Q: The target is YncA, an L-amino acid N-acyltransferase from Kribbella.

Target sequence: MEPVIRRAEVADAEAGAWCHLLCWRETYGGLVEPAVLAEKTGDVGRRTEKWAGAIEAGLVRWIALNPDPSVQVEDRVIGFSSPGPSRDEDAPTPLELYAIYVREKWWGSGLGYRLLDVAIGKEPASLWVLEGNQRARAFYRRQGFAEDGVRVDEPFFGVPEIRMVRPAVPRAGDSGTDVTADRRDVSWLKHCRRTGATRLAQSGSTAGNPHGFDPPDR

Starting minibinder: SELTPEEEEKQQKYNDLKLKVYLKAERLKDAIDKGLPKSIQEKIYQYTKENLKKAIAYKEENWVQ

This is the structural model for those sequences.
């Protein structure tokens, strides 16, 4: 049975928080100091409150549901993604992918691509990823993202993070002469309307994209 | 509702500014709870304050909810 993807509501906050913390353990084991990871993943109650508050503040979270209805709350959400307006002052794109995670049991199932598509479609976008997370970086490269040389050394997990950007792709035959820098805001808004994502928020980190800290001068 | 496309764009931009304020305020709370250096906490606080001023100014200039 194919997992259902839908927009999270406040009632989904606990299941979402479990998925978030478990994905951090599954993805960042071996990349992040064990003590740091244990501390960041040790309080599902606090993460639940952050999920609920963020959803109430307009954060869009697309959640993927376990097709088995009998699983416990910690396995009910098996992946999620969160798009939103760029948090970066230099905003290389108006759209940012704040988070995308898939539980380890579901890696290689195509769920990551489905979650990326509902969050950002084919729009230009940027994201932050742990420098050491080669699996996530390879995934983003296959989706048209490339590193733009920007790096954060004050990161949420205590390891460096890098930015990746997917630029607008001109259409063949006519797009080379019709470039408008101001269309970024309009294009982003149209994507939100098509997907029902009329309100966006920052979430936890992506598969290596930290949400905790921006560089002080950005 | 019956907002024009221009009015919808202004409302969405204000909603985005409010969300950015919320996210930076949450970052500040985390920095305080983790005991990060005061210089880092002060920078996050200044970012939050600057974004709040932008949101207030945008609301007033554009008559958004």
């Amino acid at each position: 049975m194919e997992p259902v993807i839908r927009r999270a509501e406040v009632a989904d906050a606990e299941a979402g928080a479990w998925c978030h913390l478990l994905c951090w353990r599954e993805t960042y084991g071996g990349l992040v100091e064990p003590a740091v990871l244990a501390e960041k993943t040790g309080d599902v109650g606090r993460r639940t409150e952050k999920w609920a508050g963020a959803i109430e503040a307009g954060l869009v979270r697309w959640i993927a549901l376990n097709p088995d209805p009998s699983v416990q709350v910690e396995d009910r959400v098996i992946g999620f993604s969160s798009p939103g307006p760029s948090r970066d002052e230099d905003a290389p794109t108006p759209l940012e992918l704040y988070a995308i995670y898939v539980r380890e049991k579901w890696w290689g199932s195509g769920l990551g691509y489905r979650l990326l598509d509902v969050a950002i479609g084919k729009e230009p976008a940027s994201l932050w990823v742990l420098e050491g997370n080669q699996r996530a970086r390879a995934f983003y490269r296959r989706q048209g993202f490339a590193e733009d040389g920007v790096r954060v050394d004050e990161p949420f997990f205590g390891v460096p993070e890098i930015r990746m950007v997917r630029p607008a792709v001109p259409r063949a035959g006519d797009s080379g002469t019709d470039v408008t820098a101001d269309r970024r805001d309009v294009s982003w808004l149209k994507h939100c309307r098509r997907t029902g994502a009329t309100r966006l928020a920052q979430s936890g980190s992506t598969a290596g994209n930290p949400h905790g800290f921006d560089p002080p001068d950005r | 509702s019956e907002l024009t496309p221009e009015e919808e764009e202004k409302q969405q931009k204000y909603n985005d500014l409010k969300l950015k304020v919320y996210l930076k305020a949450e970052r500040l709370k985390d920095a305080i709870d983790k005991g990060l250096p005061k210089s880092i906490q002060e920078k996050i606080y200044q970012y939050t304050k600057e974004n709040l001023k932008k949101a207030i100014a945008y609301k007033e200039e554009n008559w958004v909810q």

A: Every gain, loss or lack of change described here, like every structure, is computed rather than measured.

Q: What happens with leucine in place of the binder's Lys20 and lysine in place of Arg27?

A: Predicted binding is much stronger, and this candidate becomes the parent for further swaps. Both sites lie in helix 1. Leucine keeps lysine's contact with target Pro85 and adds target Arg87, where a positive lysine may have been unwelcome. Position 27 has no lasting contact either way. The binder also shifts, bringing its Gln12 against target Thr198 and Arg199, so the cause isn't isolated.

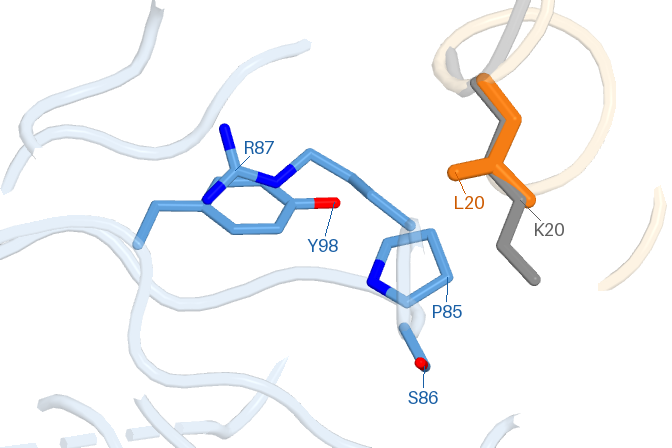
Leucine in place of Lys20 near target Pro85 and Arg87, with the old side chain gray, the new orange and target residues blue. Each close-up shows one of several predicted models, with close polar atoms joined by dashes; the description keeps to bonds found in a majority of the models.

Q: What about histidine in place of Leu19 and lysine in place of Asp30?

A: This pair makes predicted binding much weaker, and the parent stays. In helix 1, Leu19 rested against target Ala57 and Leu59, while Asp30 formed salt bridges with target Arg46 and Lys50. The candidate cannot be placed reliably, but a polar ring on a nonpolar patch and a positive charge among positives could both hurt.

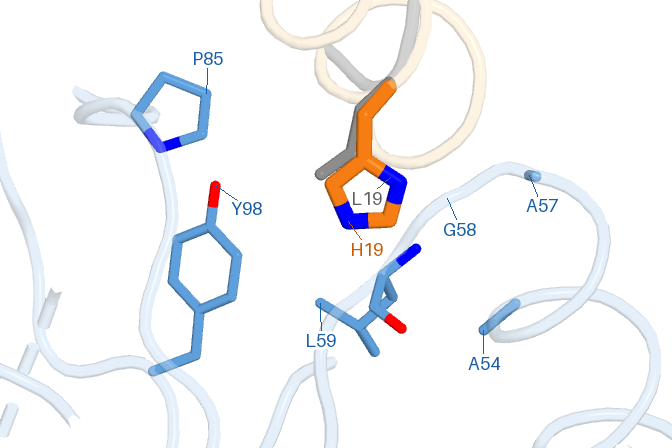
Histidine in place of Leu19, overlaid on the parent's pose near target Ala57 and Leu59.

Q: And lysine in place of Pro5, with asparagine in place of Asp30?

A: Again predicted binding is far weaker, so neither is kept. Pro5, early in helix 1, only grazed target Arg193. Asparagine resembles Asp30 in shape but lacks the charge that paired with target Arg46 and Lys50. That loss seems the likelier cause, though no dependable pose emerges to confirm it.

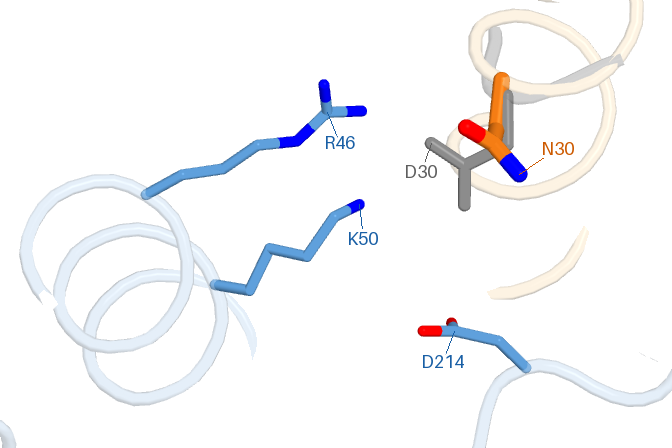
Asparagine in place of Asp30, overlaid on the parent's pose near target Arg46 and Lys50.

Q: How do aspartate in place of Lys34 and arginine in place of Glu50 fare?

A: They give stronger predicted binding and are carried forward. Lys34, in helix 1, sat near the equally positive target Lys40; aspartate makes that a salt bridge. In helix 2, Glu50 had no regular partner, whereas arginine pairs with target Glu89. Either charge match could contribute. As the pose adjusts, binder Gln12 trades target Arg199 for Leu189, and binder Leu23 leaves target Arg87.

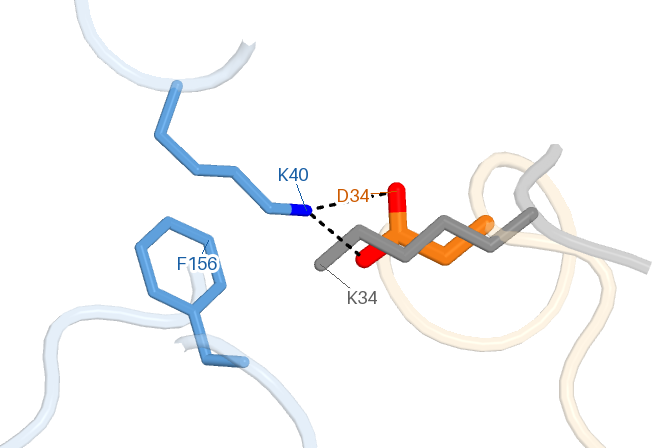
Aspartate in place of Lys34, beside target Lys40 and Phe156.

Q: What comes of tyrosine in place of Glu9 and glutamine in place of Leu23?

A: Binding is predicted to be weaker, and the parent stands. In helix 1, Glu9 brushed target Arg183 and Val186, while tyrosine finds no stable contact. Leu23 only skimmed target Thr206; glutamine meets target Arg87 and hydrogen-bonds to target Tyr98. However, binder Gln12 loses target Leu189, and binder Tyr22 loses its hydrogen bond to the backbone of target Gly53. Those losses may outweigh the local gain.

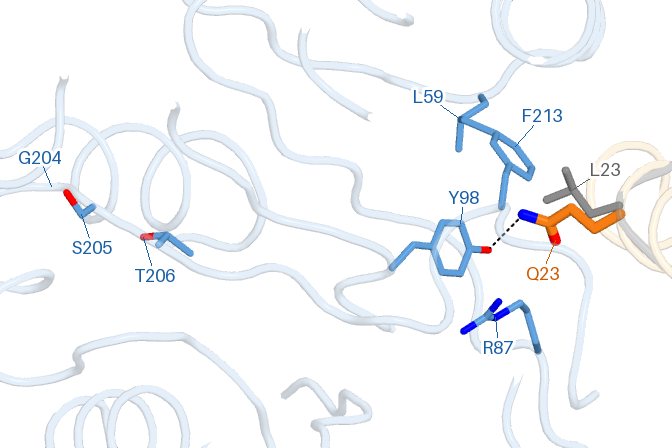
Glutamine in place of Leu23, near target Arg87, Tyr98 and Thr206.

Q: What about lysine in place of Leu20 and glutamine in place of Tyr47?

A: Predicted binding is about the same, so the parent is retained. Lysine keeps target Pro85 but exchanges leucine's contact with target Arg87 for a hydrogen bond to the backbone of target Ser86. Tyr47, in helix 2, lay against target Glu89 and hydrogen-bonded to its backbone; glutamine hardly reaches it. The swaps may offset each other or both matter little.

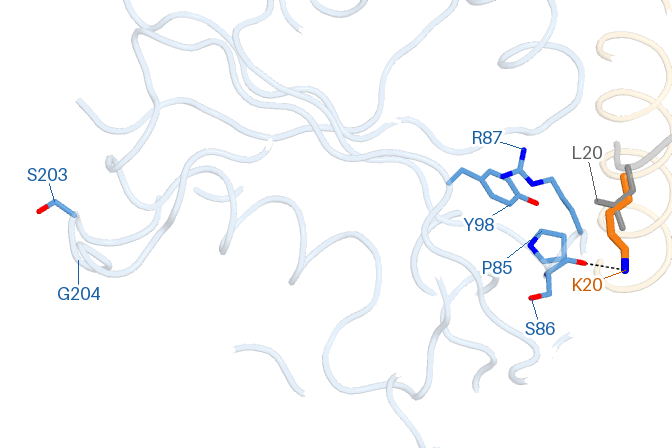
Lysine in place of Leu20, beside target Pro85, Ser86 and Arg87.

Q: And threonine in place of Asp16, with aspartate in place of Leu23?

A: Much weaker binding is predicted, and both are dropped. Asp16, in helix 1, had no consistent partner, and Leu23 only brushed target Thr206. Those contacts don't explain the loss, and the candidate has no trustworthy pose. Partly burying a charge at position 23 is one possible cost.

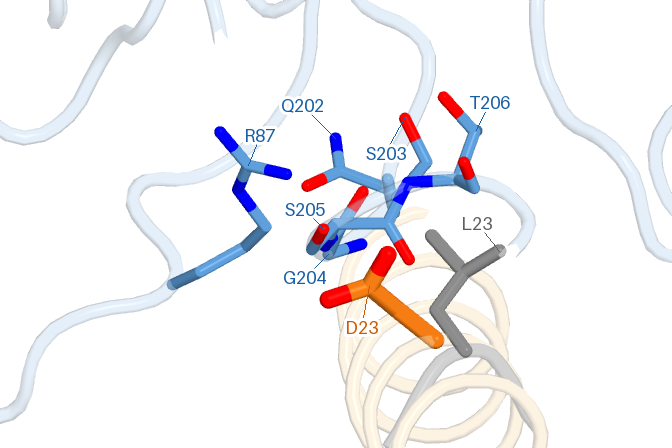
Aspartate in place of Leu23, overlaid on the parent's pose near target Arg87 and Thr206.

Q: How about lysine in place of Leu23 and tyrosine in place of Lys24?

A: Predicted binding is far weaker here too, leaving the parent unchanged. These helix 1 neighbours lightly touched target Thr206 and Arg87, respectively, and their replacements cannot be located with confidence. Position 23 may dislike either charge, although each came with a second swap.

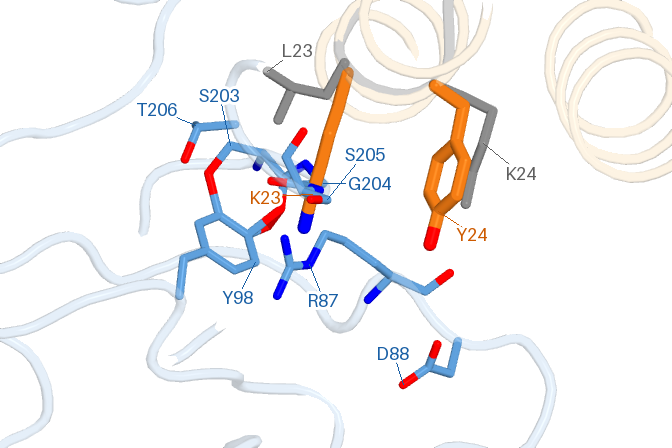
Lysine in place of Leu23 and tyrosine in place of Lys24, overlaid on the parent's pose near target Arg87 and Thr206.

Q: What follows from tyrosine in place of Leu19 and threonine in place of Leu36?

A: The candidate is set aside, with much weaker predicted binding. Leu19 nestled against target Ala57, Gly58 and Leu59. Tyrosine loses Gly58 and reaches target Tyr98, with the binder in a different pose, perhaps to accommodate the ring. In the binder's loop, the smaller, more polar threonine gives up Leu36's nonpolar contact with target Pro155.

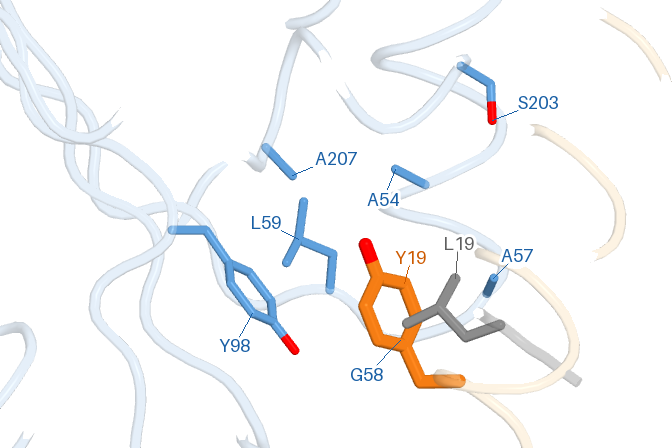
Tyrosine in place of Leu19, near target Ala57, Leu59 and Tyr98.

Q: And asparagine in place of Asp16, with lysine in place of Arg50?

A: Predicted binding hardly changes, and neither is adopted. Asparagine touches target Pro85 and Trp188, where aspartate had no settled contact, and binder Glu9 gains target Leu189. Lysine preserves arginine's salt bridge with target Glu89, suggesting that either positive side chain can serve.

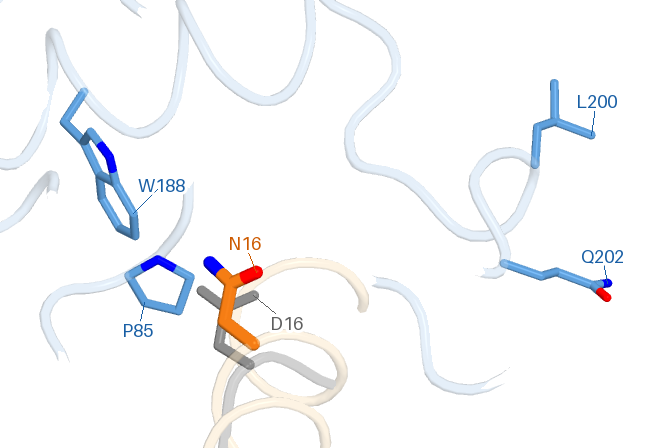
Asparagine in place of Asp16, near target Pro85 and Trp188.

Q: What about glutamine in place of Tyr47 and glycine in place of Trp63?

A: Predicted binding is stronger, making this the new parent. Glutamine gives up tyrosine's contacts with target Glu89, and loop position 63 has no persistent target contact before or after. The binder shifts, but the contacts don't account for the gain.

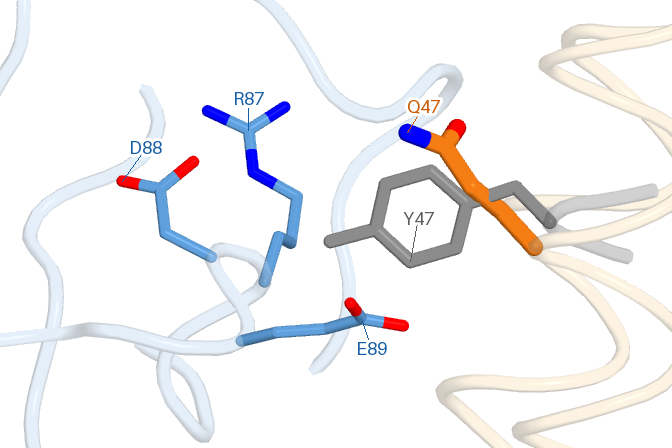
Glutamine in place of Tyr47, near target Arg87, Asp88 and Glu89.

Q: How do histidine in place of Leu19 and tyrosine in place of Asp33 fare?

A: They leave predicted binding weaker, so the parent holds. Leu19 now contacts target Ala57, Gly58, Leu59, Arg199 and Leu200. Histidine manages only Leu59 and a hydrogen bond to Ala57's backbone. Further along helix 1, tyrosine leans on target Arg46 but cannot reproduce Asp33's salt bridge to it. Both poorer packing and the missing charge are plausible costs.

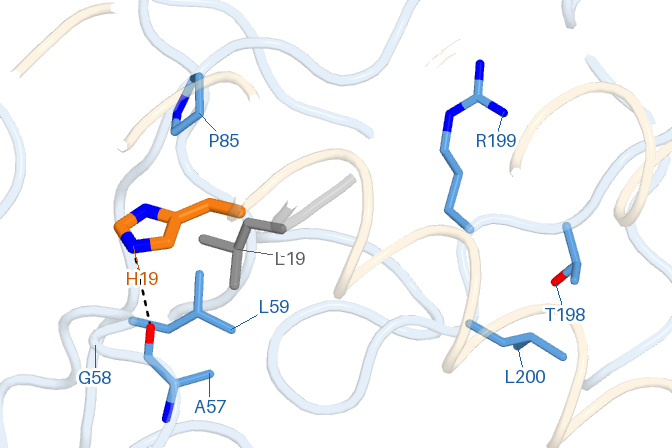
Histidine in place of Leu19, near target Ala57, Leu59, Arg199 and Leu200.

Q: And tyrosine in place of Leu19, with tryptophan in place of Asp30?

A: Binding is predicted to be much weaker, and neither is kept. Tyrosine loses target Gly58 and Arg199 but hydrogen-bonds to the target backbone at Leu200, Ala201 and Gln202. Tryptophan lies against target Arg46 and Lys50 without aspartate's salt bridges, and binder Glu26 also loses its bridge to Lys50. Binder Asp34 picks up Arg46, apparently too little to compensate.

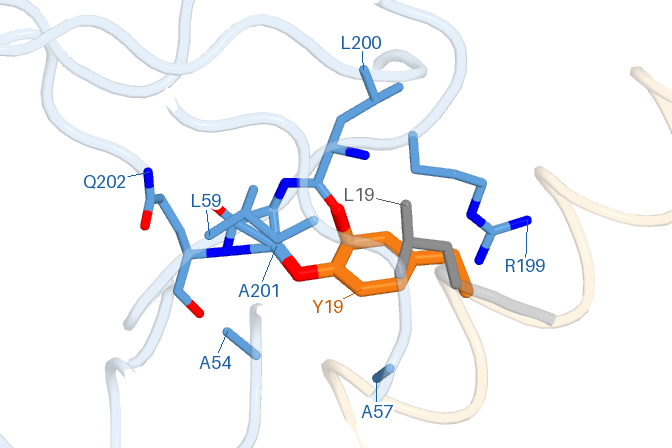
Tyrosine in place of Leu19, near target Ala57, Leu59 and Leu200 through Gln202.

Q: What happens with aspartate in place of Glu26 and arginine in place of Asp33?

A: Predicted binding stays roughly level, and the parent remains. The shorter aspartate, in helix 1, still pairs with target Lys50. Arginine turns a salt bridge with target Arg46 into a contact between like charges, and binder Asp34 loses its bridge to target Lys40. That tolerance suggests these two bridges are not essential.

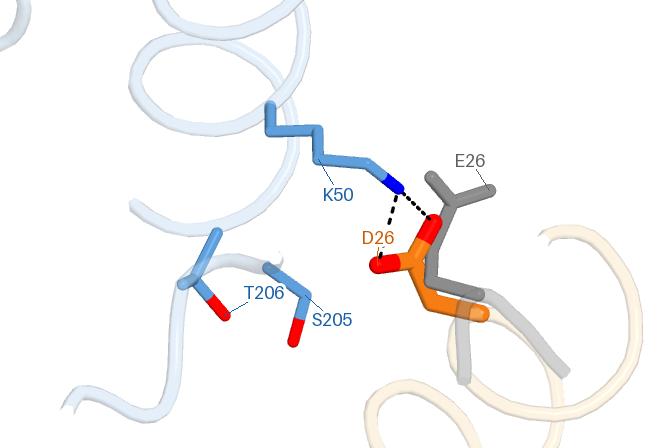
Aspartate in place of Glu26, near target Lys50, Ser205 and Thr206.

Q: What about tryptophan in place of Glu9 and tyrosine in place of Leu20?

A: Far weaker predicted binding rules this candidate out. Glu9 rested on target Val186, while tryptophan merely grazes target Asp185 and Leu189. Tyrosine loses Leu20's hold on target Pro85 and Arg87. Binder Tyr22 also loses its hydrogen bond to target Gly53, and binder Leu23 leaves target Tyr98, so the added bulk may displace the helix.

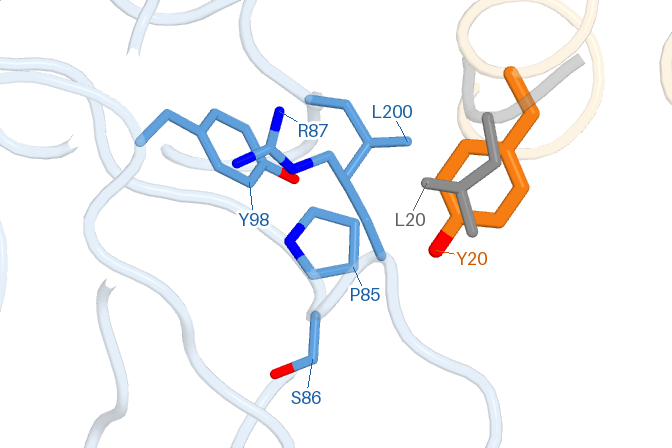
Tyrosine in place of Leu20, near target Pro85, Arg87 and Tyr98.

Q: Which design is best overall?

A: The one carrying Leu20, Lys27, Asp34, Gln47, Arg50 and Gly63, whose predicted binding is much stronger than the starting design's.

Final sequence: SELTPEEEEKQQKYNDLKLLVYLKAEKLKDAIDDGLPKSIQEKIYQQTKRNLKKAIAYKEENGVQ

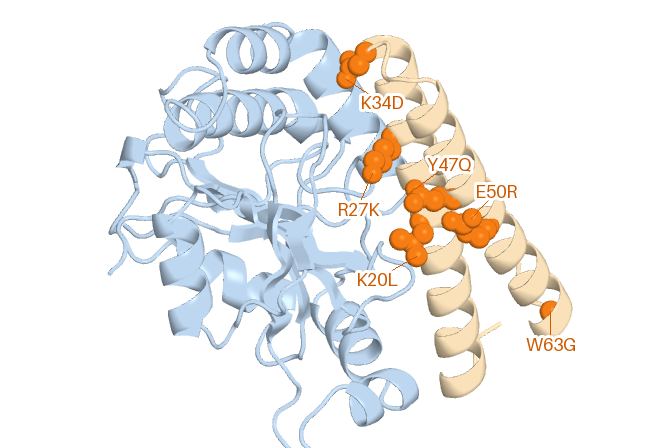
The whole final complex, with the target pale blue, the binder pale orange and side chains that differ from the start as orange spheres.

Q: What does this target want from a binder?

A: The predictions favor a first helix with medium-sized nonpolar side chains at its centre: Leu19 against target Ala57, Leu59 and Leu200, Leu20 against target Pro85 and Arg87, and Leu23 against target Tyr98. Beside them, binder Tyr22 hydrogen-bonds to the backbone of target Gly53.

They also favor acidic side chains facing target Arg46 and Lys50, especially at binder position 30. Either acid appears to serve at 26, and 33 seems more forgiving. Around this core, binder Asp34, Lys27 and Arg50 pair with target Lys40, Glu154 and Glu89, respectively, while binder Leu36 covers target Pro155.

Because the swaps came in pairs, single-position lessons are inferences. With that caution, the predictions argue against histidine or tyrosine at 19, tyrosine at 20, polar or charged side chains at 23, and losing the negative charge at 30.